# A minibinder against the mCpol domain-containing protein of Paenibacillus xylanexedens

Target sequence: MYEFYIRFDADNIGNKIEHNLLTGKINKAQEIHDTIQSSMLNLREIIKSHEDYVLLMSGCDDILIGTNCKNILEIEKYANFIRLTFQNLSNETLSTGIGKSIIDCLVNLRIAKISGKNIVVK

Starting binder, 93 residues: MKKRIKKDFDEYKVGDLDEEELKRAREIKEAFVELLEEHGFDPDDPEELDELSEKFGIVQVFDDTLVVIMKLNDPDSDRPKKFMFMAKLEDVD

The site on this mCpol domain-containing protein was mostly helical. Binder strands lay across target N42, I46, N88 and L89. On one side, the binder met an aromatic patch at target H50, Y78 and F81; on the other, a binder loop reached target K28, E31 and T35. Every structure and effect on binding described here is a model's prediction, not a measurement.

Each mutant was made from, and compared with, the best design so far, called the reference.

## The aromatic patch and the binder's loops

After I58->T + F62->H, the binder was predicted to hold the target far more loosely than the starting design did. Binder I58 had rested against target N88, and binder F62 against target H50, K77, Y78 and F81. Both changes reduced hydrophobic surface, but the mutant could not be placed reliably, so its contacts were unknown.

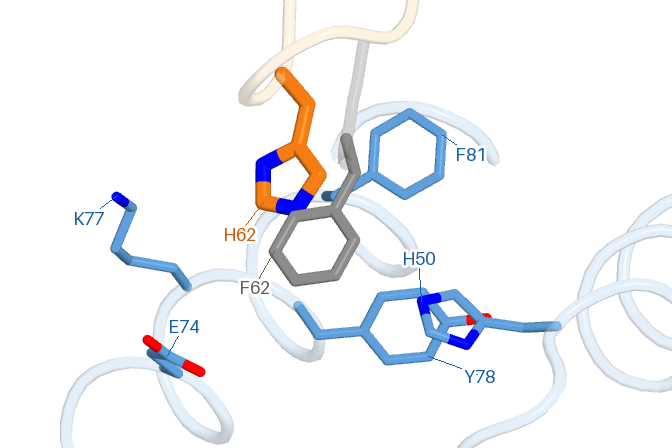
F62->H is shown with the old side chain in gray, the new one in orange, and target H50, K77, Y78 and F81 in blue. Each close-up shows one of several predicted models, with close polar atoms joined by dashes; the discussion ignores those that don't recur across predictions.

The F62->Y + K88->A mutant had sharply reduced predicted affinity, and no dependable binding position emerged. Tyrosine added a hydroxyl at the aromatic patch, while alanine removed a side chain that had hydrogen-bonded to the backbone of target S49. Either could have been costly.

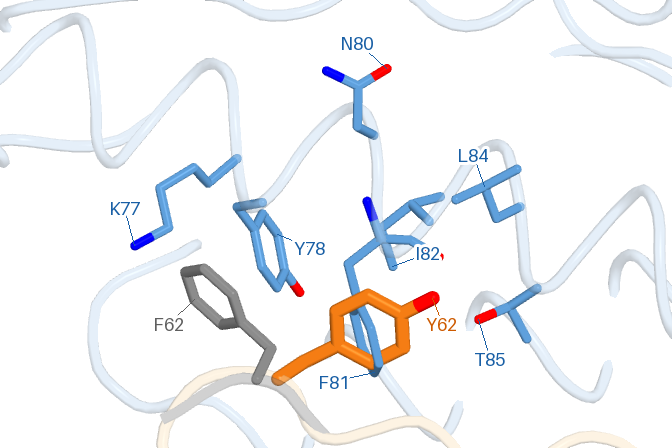
F62->Y is overlaid on the reference pose near target K77, Y78 and F81.

When F62->H + R79->Y was introduced, the modelled complex was much tighter, and this mutant became the reference. Binder H62 kept the packing against target K77, Y78 and F81, though not H50. Binder Y79 gave up arginine's salt bridge to target D34 but lay against E31, I32, T35 and E92, hydrogen-bonding to E92. The backbone of binder D78 also gained a hydrogen bond to target N91. A ring with a polar tip plausibly suited this mixed surface. The contrast with I58->T + F62->H suggested that tyrosine helped, threonine hurt, or both.

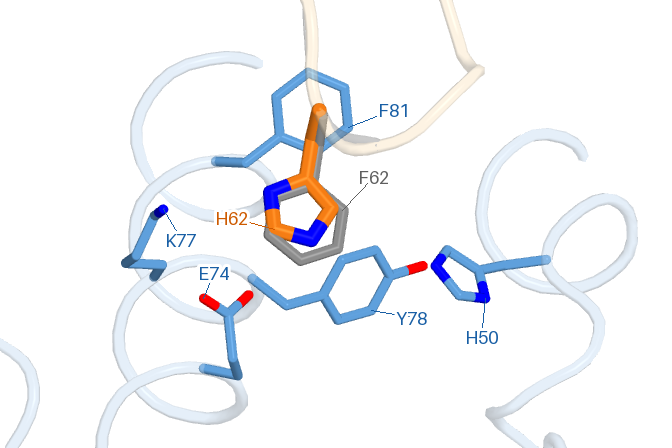
F62->H is shown beside target H50, K77, Y78 and F81.

Introducing D63->K + D78->W greatly lowered predicted binding and left the binder's placement uncertain. Binder D63 had hydrogen-bonded to target H50, and binder D78 had formed a salt bridge with target K28. Lysine might have suited the nearby acids, target D52 and E74, but tryptophan could not preserve a salt bridge.

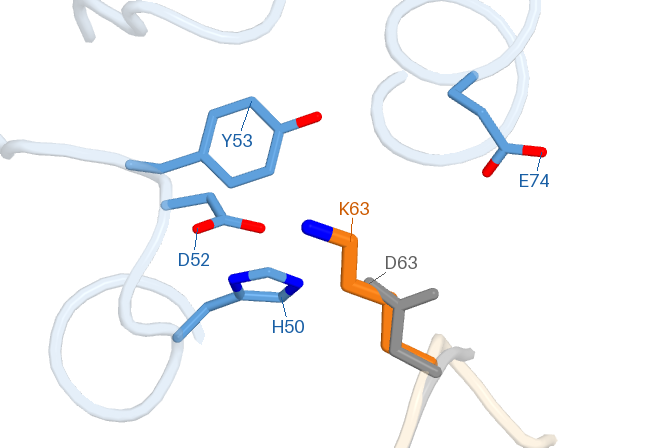
D63->K is overlaid on the reference pose near target H50, D52 and E74.

## The strands and their flanking contacts

With V61->L + M84->L, binding was expected to be severely compromised. Binder V61 had only grazed target F81, whereas binder M84 had nestled among target N42, I46 and L89. Branched leucine may have fitted there less easily than flexible methionine, though there was no trustworthy complex to inspect.

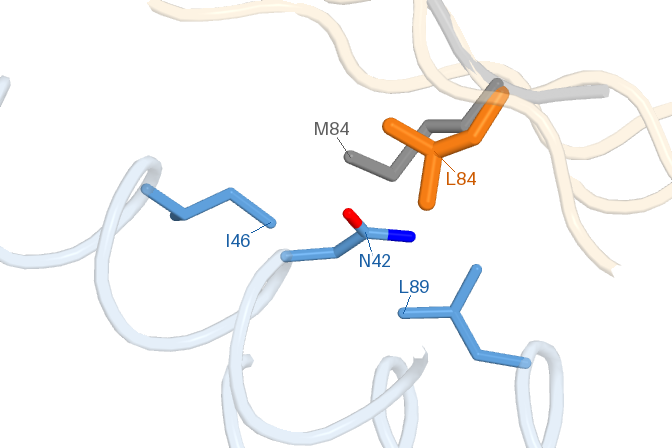
M84->L is overlaid on the reference pose among target N42, I46 and L89.

After P80->K + K88->V, the binder's predicted grip was far looser than the reference's, and its position was unresolved. Binder P80 had hardly touched target N91, but proline may have stiffened the loop. Valine, like alanine earlier, could not reproduce the hydrogen bonding of binder K88 to target S49.

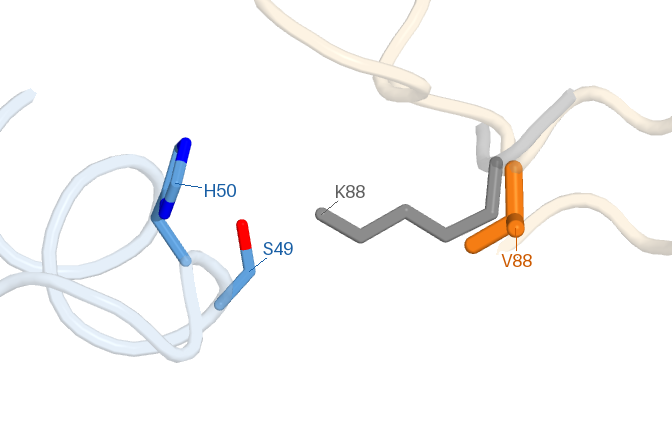
K88->V is overlaid on the reference pose beside target S49 and H50.

The D78->Q + M86->R mutant showed a large drop in computed affinity. Binder Q78 made a hydrogen bond to target K28 in place of the salt bridge. Binder R86 still lay against target I46 and now hydrogen-bonded to S49, but brought a charge beside a hydrophobic residue. Elsewhere, binder Q60 lost its packing against target T85, and binder K82 its hydrogen bond to the target L89 backbone.

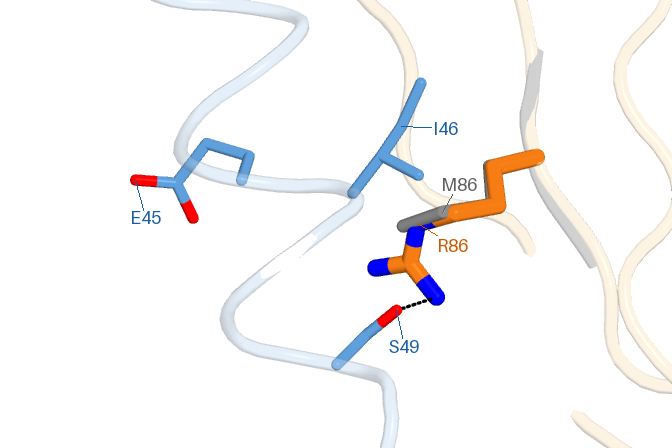
M86->R is shown beside target E45, I46 and S49.

When Y12->S + I69->W was introduced, the complex was predicted to be much weaker, with no clear arrangement. Binder Y12 had covered target N42 and E45, while binder I69 had sat against target N88 and L89. Tryptophan may have crowded that spot, although the loss of tyrosine's ring could also have mattered.

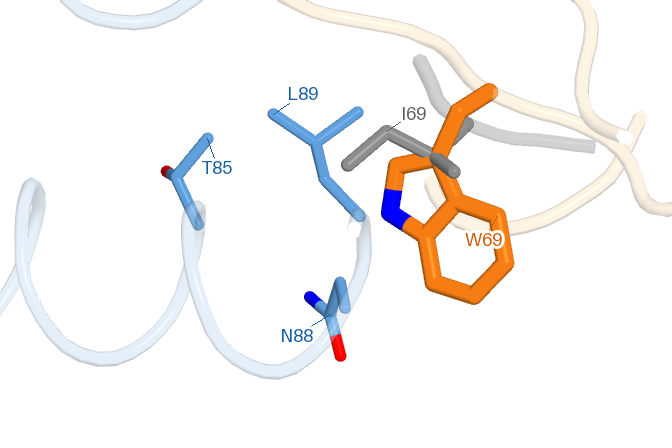
I69->W is shown beside target T85, N88 and L89.

## The loop at target E31 and the strands over N42 and I46

Introducing Y79->V + K88->R lowered computed binding steeply. Binder V79 only brushed target E31, losing tyrosine's broad packing and hydrogen bond, and binder R88 scarcely met target S49 despite keeping the positive charge. Hydrogen bonds from binder D78 to target N91 and from binder K82 to target L89 also disappeared.

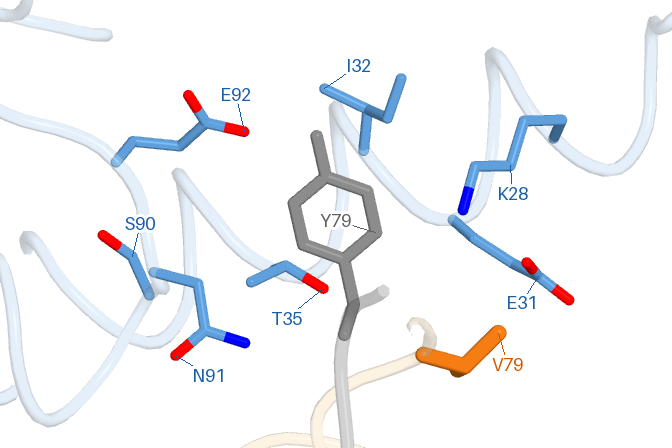
Y79->V is shown near target E31, I32, T35 and E92.

With V61->A + Y79->L, predicted binding was badly compromised, and the binder could not be positioned with confidence. Binder V61 had made little contact, so suspicion fell on binder L79, which had neither a flat ring nor a hydroxyl for target E92. Alanine might also have destabilized its strand.

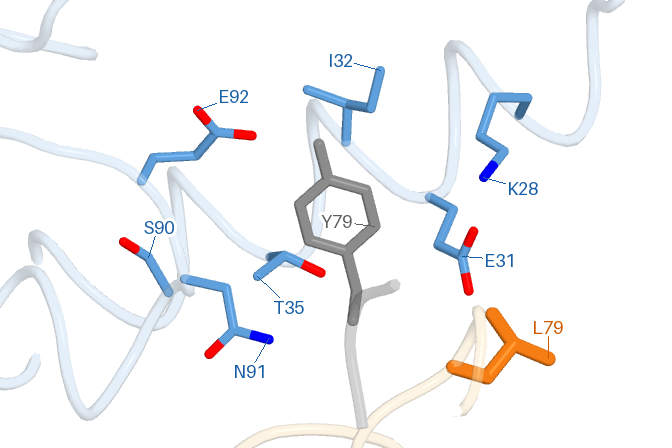
Y79->L is overlaid on the reference pose near target E31, I32, T35 and E92.

After Y12->G + M86->I, the binder was predicted to hold on more tightly, and this mutant became the reference. Binder I86 leaned on target E45 and I46, where methionine had met I46 and S49. Isoleucine is hydrophobic and favors strands, which may have helped. However, binder G12 lost most of tyrosine's contact, and binder D10 now sat near the like-charged target E45, so the contacts did not readily explain the gain.

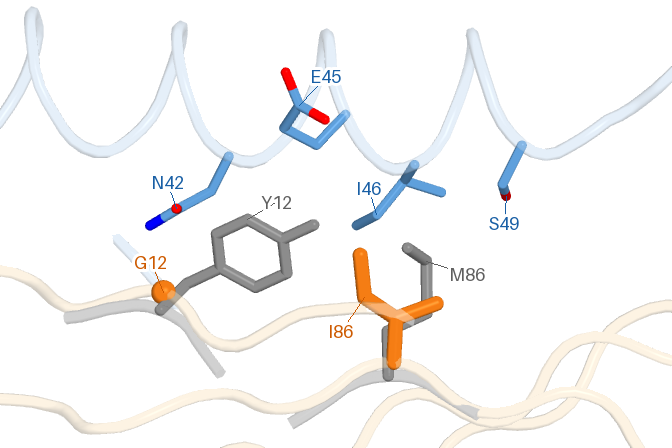
Y12->G + M86->I is shown with target N42, E45, I46 and S49.

The R4->K + D63->G mutant was roughly neutral for predicted affinity and was not kept. Binder position 4 made no lasting target contact with either side chain. Glycine removed both the hydrogen bond to target H50 and a negative charge near target E74, effects that may have cancelled.

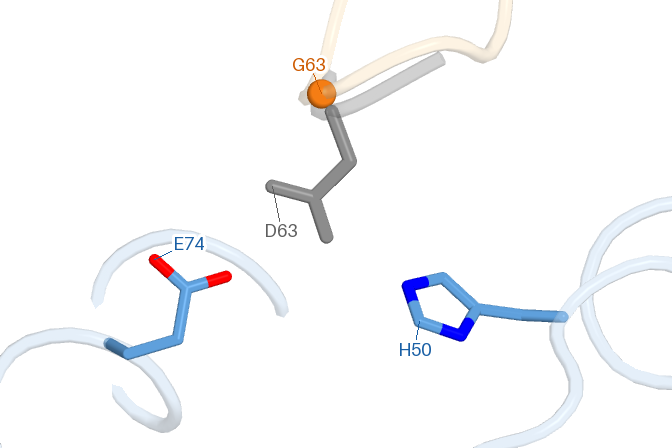
D63->G is shown near target H50 and E74.

When Y79->W + I86->N was introduced, the modelled complex was weaker. Binder W79 lay against target K28 and E31, abandoning I32, T35 and E92, while the polar binder N86 hardly reached target I46. Binder D78 lost its backbone hydrogen bond to target N91. New packing, by binder T65 and V67 on target F81 and binder P80 on target T35, apparently did not compensate.

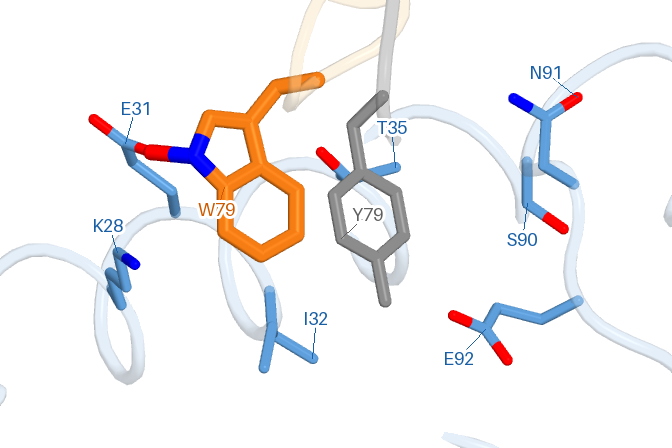
Y79->W is shown near target K28, E31, T35 and E92.

## Polar and charged contacts around the site

Introducing K13->V + Q60->S raised predicted binding, and both changes were carried forward. Binder V13 kept the backbone hydrogen bond to target N42. Binder S60 lost glutamine's hydrogen bonds to target T85 and N88 and most of its packing, and binder K82 lost hydrogen bonds to target L89 and N91. These losses did not explain the gain; perhaps valine steadied its strand.

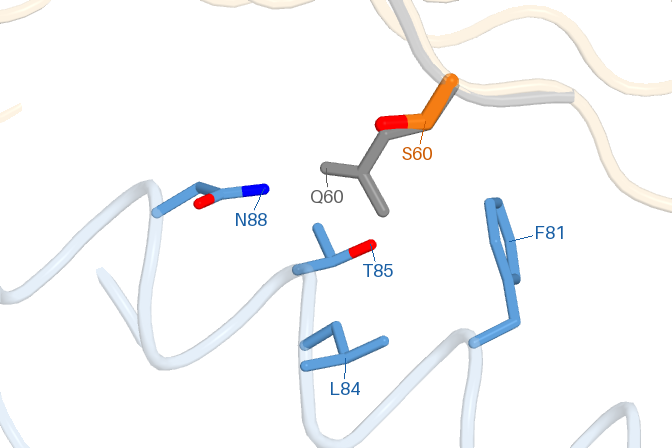
Q60->S is shown beside target F81, T85 and N88.

With D63->E + D78->E, binding was expected to be essentially untouched, and the reference stayed. The longer acids kept their contacts with target H50, K28 and N91, and binder K82 regained its lost hydrogen bonds. Possibly offsetting this, binder E63 approached the negative charge of target D52, and binder E78 that of target E92.

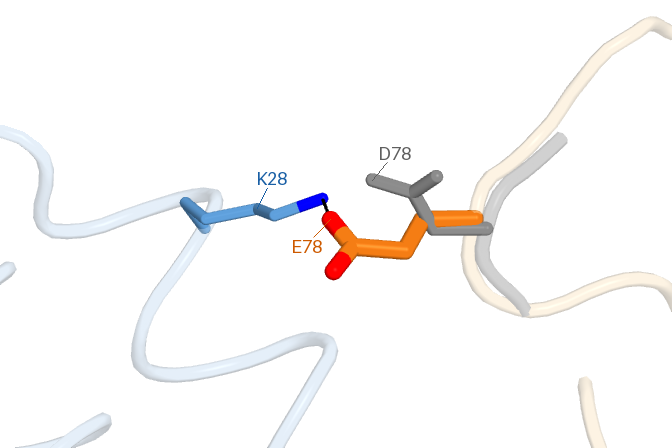
D78->E is shown beside target K28.

After D10->K + D18->T, the binder was predicted to hold on about as tightly as the reference, which was retained. Binder K10 turned a like-charge pairing with target E45 into a salt bridge, and binder K82 again recovered its hydrogen bonds. Binder position 18 had no stable contact before or after. Salt bridges can yield little when water competes for the charges, which may have applied here.

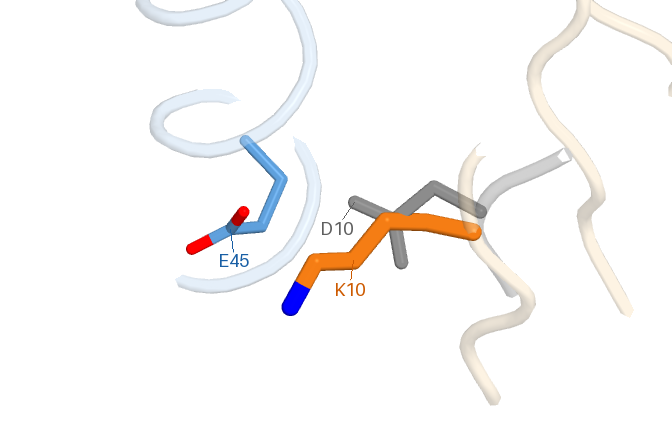
D10->K is shown beside target E45.

## The whole interface

The best design carried Y12->G + K13->V + Q60->S + F62->H + R79->Y + M86->I. It was predicted to bind far better than the start, with a confidently modelled interface.

Final sequence: MKKRIKKDFDEGVVGDLDEEELKRAREIKEAFVELLEEHGFDPDDPEELDELSEKFGIVSVHDDTLVVIMKLNDPDSDYPKKFMFIAKLEDVD

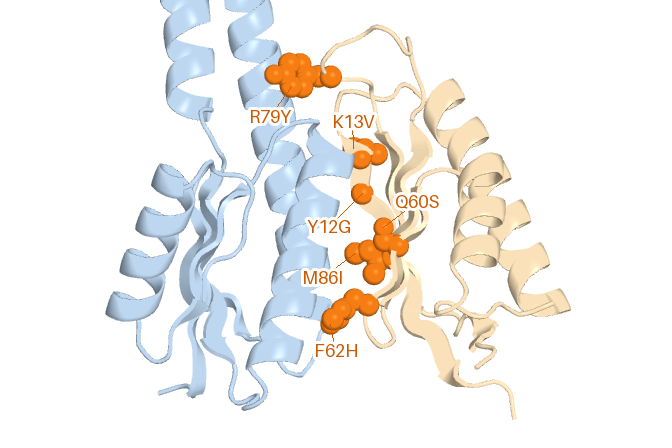
The whole final complex is shown with the target in pale blue, the binder in pale orange, and side chains that differ from the start as orange spheres.

Because changes came in pairs, preferences at single positions remain inferences. The predictions favored a hydrophobic strand face, with binder V14, I58, V67, I69, M84 and I86 covering the surface around target I46, N88 and L89. Around it, they favored tyrosine at binder 79 for packing and hydrogen bonding, an acid at binder 78 for target K28, and lysine at binder 88 for target S49. Histidine at binder 62 served the aromatic patch, while binder 12, 60 and 63 tolerated small residues.

The predictions disfavored mutants that replaced binder Y79 or K88, neutralized binder 78, put polar or charged residues at binder 58 or 86, or placed tryptophan at binder 69 or leucine at binder 84. Extra hydrogen bonds and salt bridges did not reliably raise predicted binding, so the hydrophobic face and its flanking anchors were the features to preserve.